The target was a pyridoxamine 5'-phosphate oxidase putative domain-containing protein from Pseudomonadota.

Target sequence: MHSPVPLEPALAAFITSRLSIQVAASDGHGLASLVRAVGCRVSADRCRVTVLVSRSQAAPVLAGVAANGMLAAVFNEPESHRTVQLKGRDACVEVATAEDEAALVPYAADFSGRLAVFRVPEAYVRTLVSCAPGDLVAISFTPSEAYGQTPGPRAGMRLEGGQP

Starting minibinder sequence: MKITLYYEDGKWKIKVEDDEGSRIYEFDNEFIAQDVYERLVVIVFLDDNKYDLEEIKDYINRIL

The predicted pose of the binder on its target:
């Protein structure tokens, strides 16, 4: 078992800055399943990442995580296209906290504001990231790989914990 | 497999390339193009098995 390497502080700050987040998991057969996440937090020691998803929308992803613990997450800043991807091999499903539920409100507001550059209506964005009370679930993992995926010549480059 | 998001001739485009060739997809809406790019990147880099261009085409057709 390899010891976890903490995320660099700048990377941890980036992925928790209320970005566009896509999460994928696979049972090893066919195409991976996807769900949009509606929140992200990082542990105090920066060794664990937690993404928040709608249980009702995430069923195939949750099944994949339960089967093999493999997960990828992409974090995208809409106004800059800056994109980072993390992978984990120890992902597990956890109960969302009261703080996670409370954070949905500022997440929706901030993300909607960021999408204004695309002229996307606020009501559409709020529907896109909506999550009913009690439908929120957490997935936590240790990042084992990190990649810069900002479009351009460095897309796909492995990160050493820094920013792309 | 390589996936590129870029702007050209008034449209956002995604180019998907492998050893056999490439395909280009065009989008009028920047958010949709970025959403598709995010989805493609996350699945391609998750799976140890390499997807081919036909599987990616089928996936994009499902999410349109």
């Amino acid at each position: 078992m390899h010891s976890p390497v903490p995320l660099e502080p700048a990377l941890a700050a980036f992925i928790t800055s209320r970005l566009s987040i896509q999460v994928a998991a696979s049972d090893g057969h066919g195409l991976a399943s996807l769900v949009r996440a509606v929140g992200c937090r990082v542990s105090a020691d920066r060794c664990r990442v937690t993404v928040l998803v709608s249980r009702s929308q995430a069923a195939p992803v949750l099944a994949g995580v339960a089967a093999n613990g493999m997960l990828a997450a992409v974090f995208n800043e809409p106004e800059s296209h800056r994109t980072v991807q993390l992978k984990g091999r120890d992902a597990c499903v956890e109960v969302a906290t009261a703080e996670d539920e409370a954070a949905l409100v500022p997440y929706a507001a901030d993300f909607s504001g960021r999408l204004a550059v695309f002229r996307v209506p606020e009501a559409y964005v709020r529907t896109l990231v909506s999550c009913a009370p009690g439908d929120l679930v957490a997935i936590s993992f240790t990042p084992s790989e990190a990649y810069g995926q900002t479009p351009g010549p460095r897309a796909g480059m492995r990160l050493e914990g820094g920013q792309p | 497999m390589k996936i590129t998001l870029y702007y050209e001739d008034g449209k956002w485009k995604i180019k998907v390339e492998d050893d056999e060739g490439s395909r280009i997809y065009e989008f009028d809406n920047e958010f949709i193009a970025q959403d598709v790019y995010e989805r493609l990147v996350v699945i391609v880099f998750l799976d140890d098995n390499k997807y081919d261009l036909e599987e990616i085409k089928d996936y994009i057709n499902r999410i349109l």

All structures and changes in binding were computed predictions, and none was checked by experiment.

The first design carried E38A/V41I/L46F. In the binder's first helix, Glu38 had hydrogen-bonded to target Ser20 and Gln22, and Val41 had touched target Gln149. Leu46, in the following loop, had covered target Ala24–Ser26 and Met70–Ala72. Following these mutations, the binder was predicted to bind more strongly, and it became the working design. Ala38 made little contact, Ile41 added target Val74, and Phe46 reached target Ala32. Removing a partly buried charge and enlarging two nonpolar side chains may have outweighed the lost hydrogen bonds.

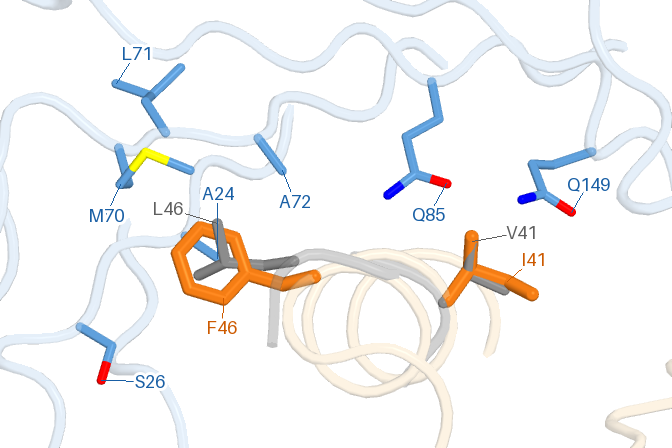
L46F and V41I, with old side chains gray, new ones orange and target residues, including Met70, Ala72 and Gln149, blue. Throughout, dashed lines are the polar contacts of just the one model drawn; the text follows the consensus of the predictions, so the two can differ.

In I41K/I43H/F46Y, the replaced residues had contacted target Val74 and Gln149 (Ile41), Ala32 and Leu34 (Ile43), and the patch around Met70 (Phe46). This binder was expected to bind far less avidly than the working design. Lys41 hydrogen-bonded to target Gln149, and His43 and Tyr46 to the target backbone at Ala32 and Ser26, respectively. These bonds probably did not repay the cost of stripping water from the polar groups.

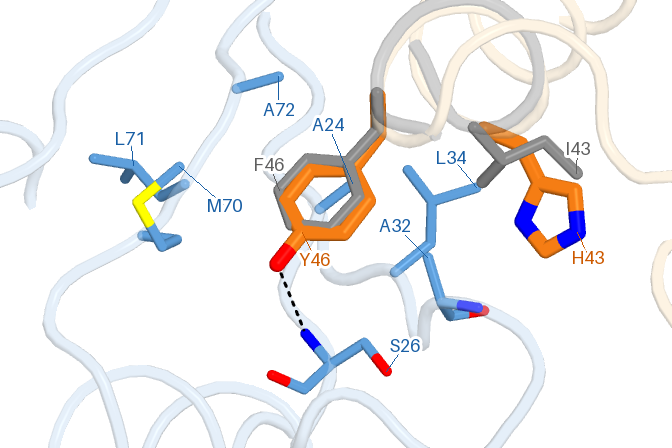
F46Y and I43H beside target Ser26, Ala32, Leu34 and Met70.

N29Q/F31W/F45Y altered both ends of the first helix. Asn29 had bonded to the backbone of target Phe118, Phe31 had nestled among target Pro78, Phe111, Leu115, Phe118, Val120 and Leu128, and the Phe45 backbone had bonded to target Lys87. In essence, the mutations pushed predicted binding sharply downward. The binder could not be placed reliably, leaving no contacts to explain the loss.

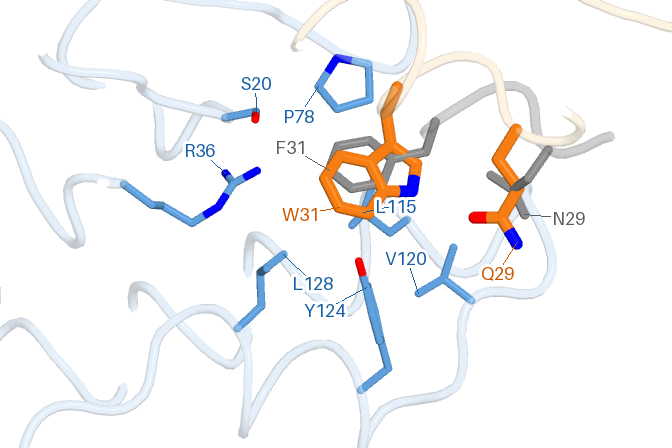
F31W and N29Q with target Pro78, Leu115, Val120 and Leu128.

E30K/F31I/Q34M replaced the binder's Phe31 along with Glu30, which had hydrogen-bonded to target His81, and Gln34, which had bonded to target Asn76 and the Pro78 backbone. After these mutations, modelled binding was much weaker. No dependable arrangement of the complex emerged, although losing an aromatic ring and its neighbouring hydrogen bonds could have loosened this end of the helix.

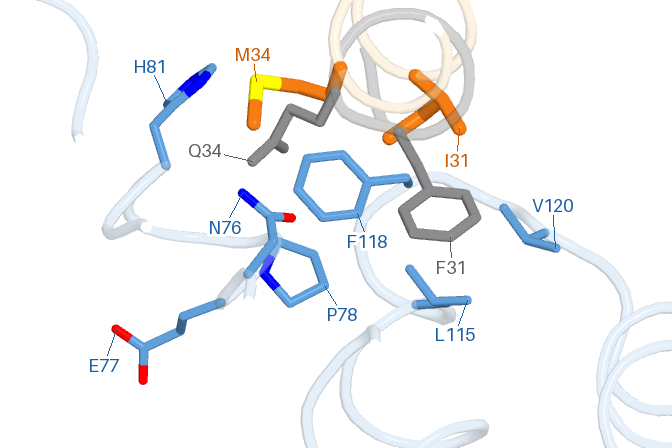
F31I and Q34M near target Asn76, Pro78, His81 and Phe118.

I41P/F46Y changed Ile41, which lay against target Val74 and Gln149, and Phe46, on the target's Met70 patch. The resulting binder was predicted to bind far less tightly than the working design. Pro41 kept only target Gln149, while Tyr46 bonded to the backbone of target Met70. Proline may have distorted the helix, as binder Val42 also lost target Ala72 and Ala73, but the tyrosine could have contributed.

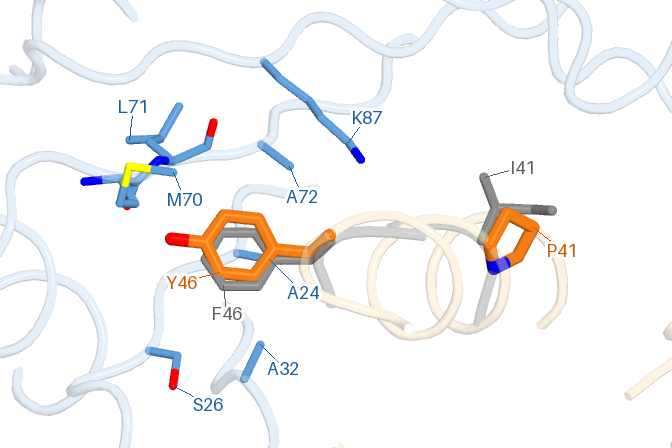
F46Y and I41P with target Ser26, Met70, Ala72 and Lys87.

The next design was Y37Q/R39G/I41R. Tyr37 had bonded to the backbone of target Gln149 and rested on Pro151, Arg39 had lain along target Gln22 and Leu34, and Ile41 had met target Val74 and Gln149. Overall, the mutations lowered predicted binding. Gln37 and Gly39 only grazed the target, and Arg41 bonded to target Gln149 but left Val74. Reduced packing and a helix-weakening glycine were plausible causes.

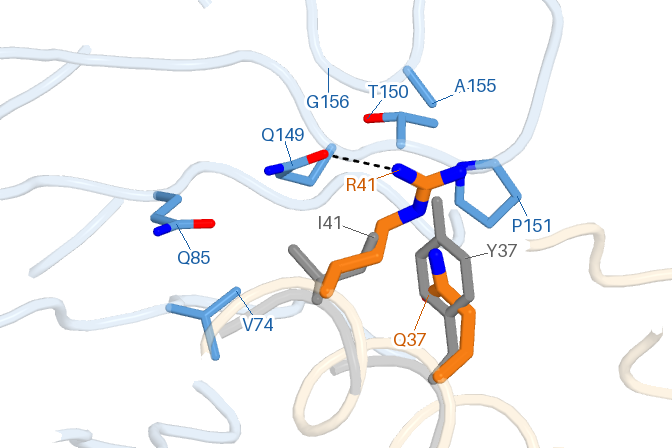
I41R and Y37Q beside target Val74, Gln149 and Pro151.

E30F/V42R/I43L replaced Glu30, the partner of target His81; Val42, enclosed by target Gln22, Ala24 and Ala72–Val74; and Ile43, next to target Ala32 and Leu34. With these mutations, computed binding was far weaker. The model gave no trustworthy binding position. Arginine was probably too large and polar for the space that valine had filled, though it was not tested alone.

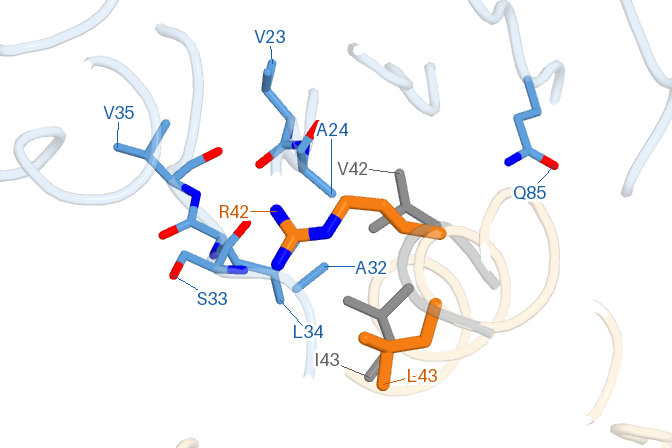
V42R and I43L, overlaid on the earlier design's pose, with target Ala24, Ala32 and Leu34.

D35A/Y59R involved both binder helices. Asp35 had formed a salt bridge with target Arg36 and a hydrogen bond with Gln22, while Tyr59, in the second helix, had leaned on target Leu31 and Leu34. This binder was expected to bind less avidly than the working design. Ala35 made no lasting contact, and Arg59 traded packing for a bond to the backbone of target Ala32. The missing salt bridge was a likely contributor.

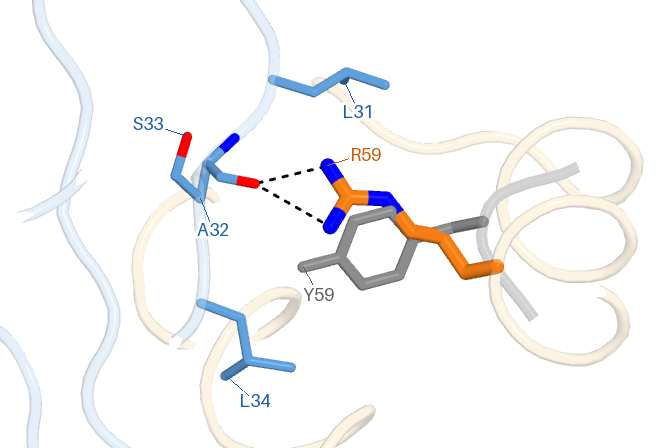
Y59R next to target Leu31, Ala32 and Leu34.

F31W/Q34N/V42A changed Phe31, in the target's hydrophobic pocket around Leu115; Gln34, bonded to target Asn76 and Pro78; and Val42, against the target strands bearing Ala24 and Val74. Together, the mutations pushed predicted binding upward, and this became the working design. Trp31 kept the pocket contacts and added target Ser20, Asn34 retained the bond to target Asn76, and Ala42 touched only target Val74. A fuller pocket and less bulk against the strands may have seated the helix better, since binder Ala38 now met target Asn76.

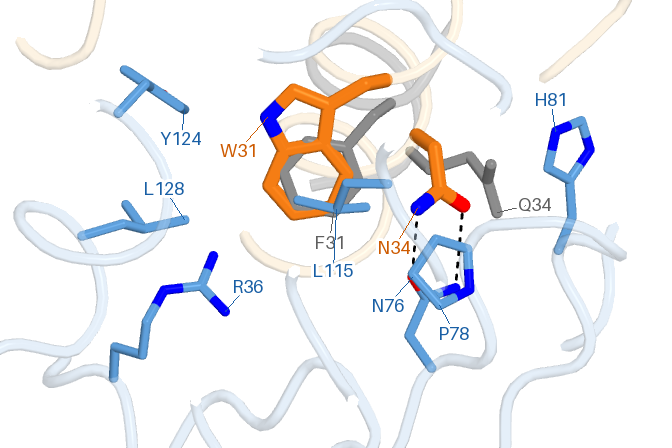
F31W and Q34N among target Asn76, His81, Leu115 and Leu128.

F45Q/F46L/Y51L centred on the binder's loop between the helices. The Phe45 backbone had bonded to target Lys87, Phe46 had covered the target's Met70 patch, and Tyr51 had touched target Leu31 and bonded to the Ala32 backbone. Following these mutations, the binder was predicted to bind more weakly. Gln45 kept the backbone bond, but Leu46 lost target Met70 and Leu51 only brushed target Leu31. The smaller side chains probably covered this surface less well.

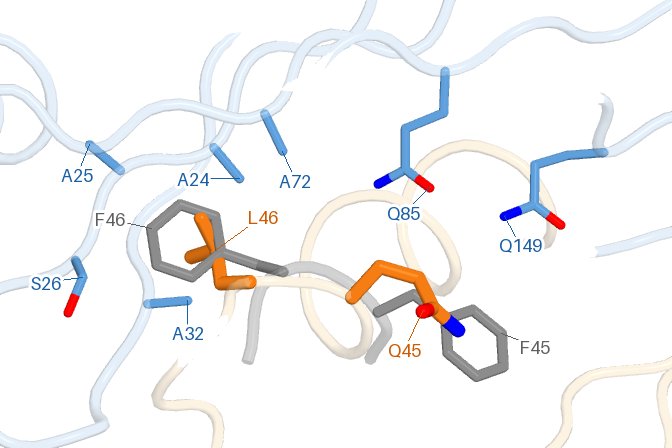
F46L and F45Q with target Ala24, Ser26, Ala72 and Gln85.

In I43V/Y59I, the outgoing Ile43 had rested on target Leu34, which Tyr59 by then scarcely reached. The binder with this pair was expected to bind more avidly than the working design, and replaced it. Val43 preserved the contact with target Leu34, and Ile59 settled against target Leu31. Compact branched side chains may have fitted these leucines better, even though binder Tyr51 lost its hydrogen bond.

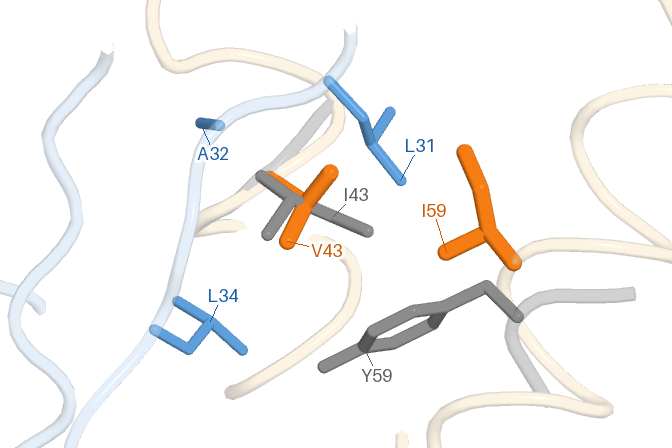
I43V and Y59I beside target Leu31, Ala32 and Leu34.

Y37V/R39S/I41K replaced Tyr37 and Ile41, which held the target's Gln149–Pro151 loop, and Arg39, which lay on target Gln22 and Leu34. The combination drove computed binding steeply downward. Val37 made no stable contact, while Ser39 bonded to target Gln22 and Lys41 to the backbone of target Gln149. Binder Leu5 and Trp12 also left target His81. New hydrogen bonds again appeared to be a poor substitute for packing.

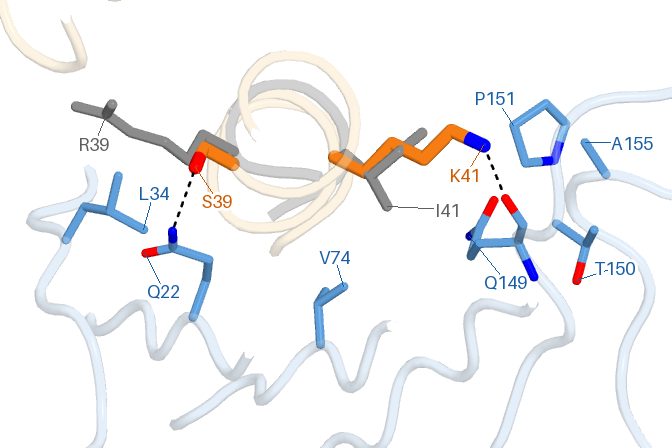
I41K and R39S near target Gln22, Leu34, Val74 and Gln149.

In T4S/F45K/E55Q, only Phe45 had engaged the target steadily, through its own backbone bonds to target Gln85 and Lys87. Thr4 sat in the binder's first strand and Glu55 in its second helix. After these mutations, predicted binding was about as strong as before, and the working design was unchanged. Lys45 kept both bonds, Ser4 stayed clear and Gln55 skimmed target Leu31, suggesting that position 45 contributed mainly through its backbone.

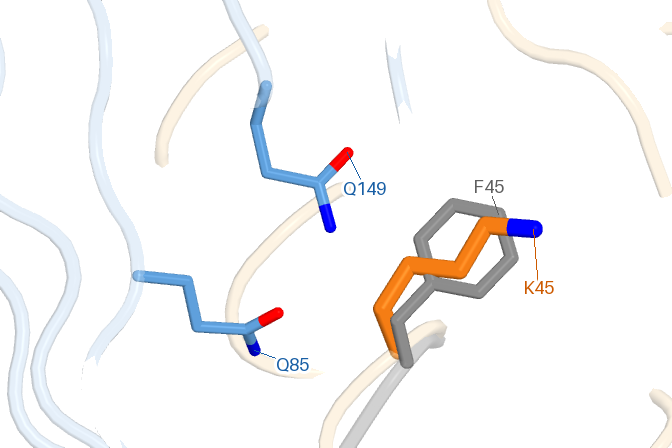
F45K with target Gln85 and Gln149.

Y37I/I41Q exchanged Tyr37, which lay on target Pro151 and bonded to the Gln149 backbone, and Ile41, which also touched target Gln149. This binder was predicted to bind far less tightly than the working design. Ile37 kept target Pro151 but lost the hydrogen bond, while Gln41 gained one to the backbone of target Gln149. That loop seemed to require the tyrosine, a nonpolar residue at binder position 41, or both.

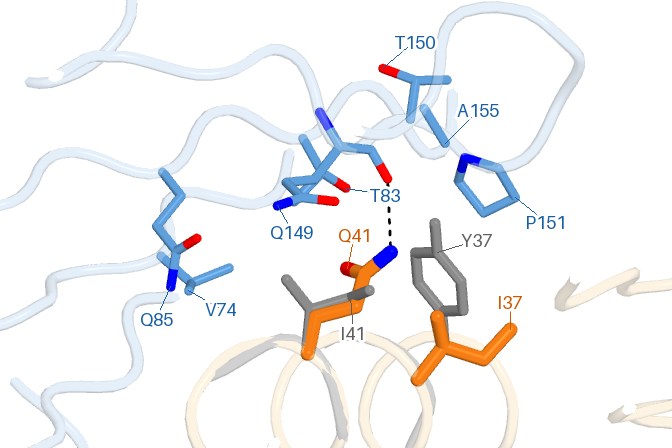
I41Q and Y37I beside target Val74, Gln149 and Pro151.

A42I/I59L changed Ala42, which touched target Val74, and Ile59, which touched target Leu31. On balance, the pair moved modelled binding downward. Ile42 spread across target Gln22–Ala24 and Ala72–Val74, but Leu59 hardly reached target Leu31 and binder Trp31 lost target Leu128. Despite its added contacts, the larger residue at position 42 may have shifted the helix unfavorably.

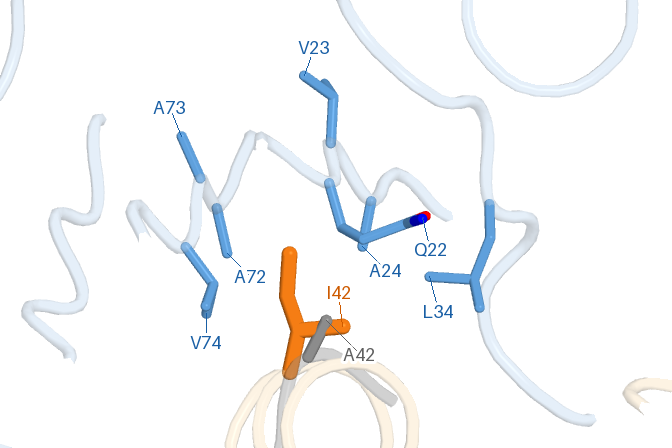
A42I against target Gln22, Ala24, Ala72 and Val74.

D35L/V43S/D47A replaced Asp35, salt-bridged to target Arg36; Val43, against target Leu34; and the loop residue Asp47, in marginal contact with target Lys87. Following these mutations, the binder was predicted to bind more weakly. None of the new side chains made more than glancing contact, so the loss probably reflected the missing salt bridge, the reduced nonpolar packing, or both.

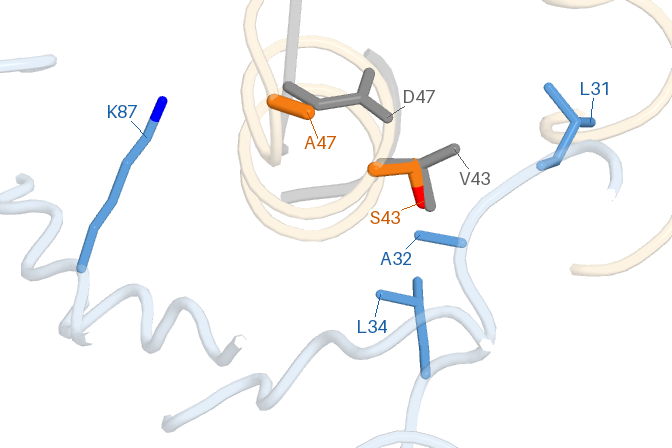
V43S and D47A near target Ala32, Leu34 and Lys87.

The best design overall was the one reached with I43V/Y59I. It carried F31W/Q34N/E38A/V41I/V42A/I43V/L46F/Y59I, had a confidently modelled interface, and was predicted to bind far more strongly than the starting binder.

Final sequence: MKITLYYEDGKWKIKVEDDEGSRIYEFDNEWIANDVYARLIAVVFFDDNKYDLEEIKDIINRIL

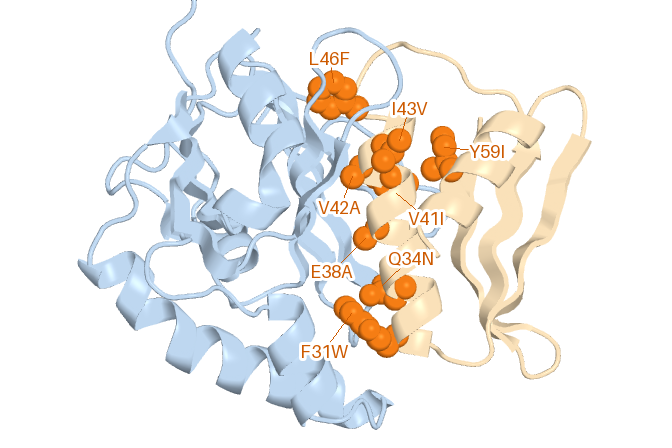
The final complex, with the target pale blue, the binder pale orange and side chains that differ from the start as orange spheres.

The predictions favored an interface carried by the binder's first helix and the following loop, although each preference was inferred from combined mutations. Aromatic residues anchored it: Trp31 in the target's Leu115 pocket, Tyr37 on target Gln149 and Pro151, and Phe46 on the target's Met70 patch. Small residues suited binder positions 38 and 42, facing the target strands, and branched nonpolar residues suited 41, 43 and 59. The favored polar contacts joined binder Glu30, Asn34 and Asp35 to target His81, Asn76 and Arg36, respectively, while binder position 45 bonded through its backbone and tolerated lysine. The predictions disfavored designs that replaced the binder's Tyr37 or Asp35, or that placed a polar residue or proline at 41, bulk at 42, a polar residue at 43 or tyrosine at 46, even when new hydrogen bonds formed.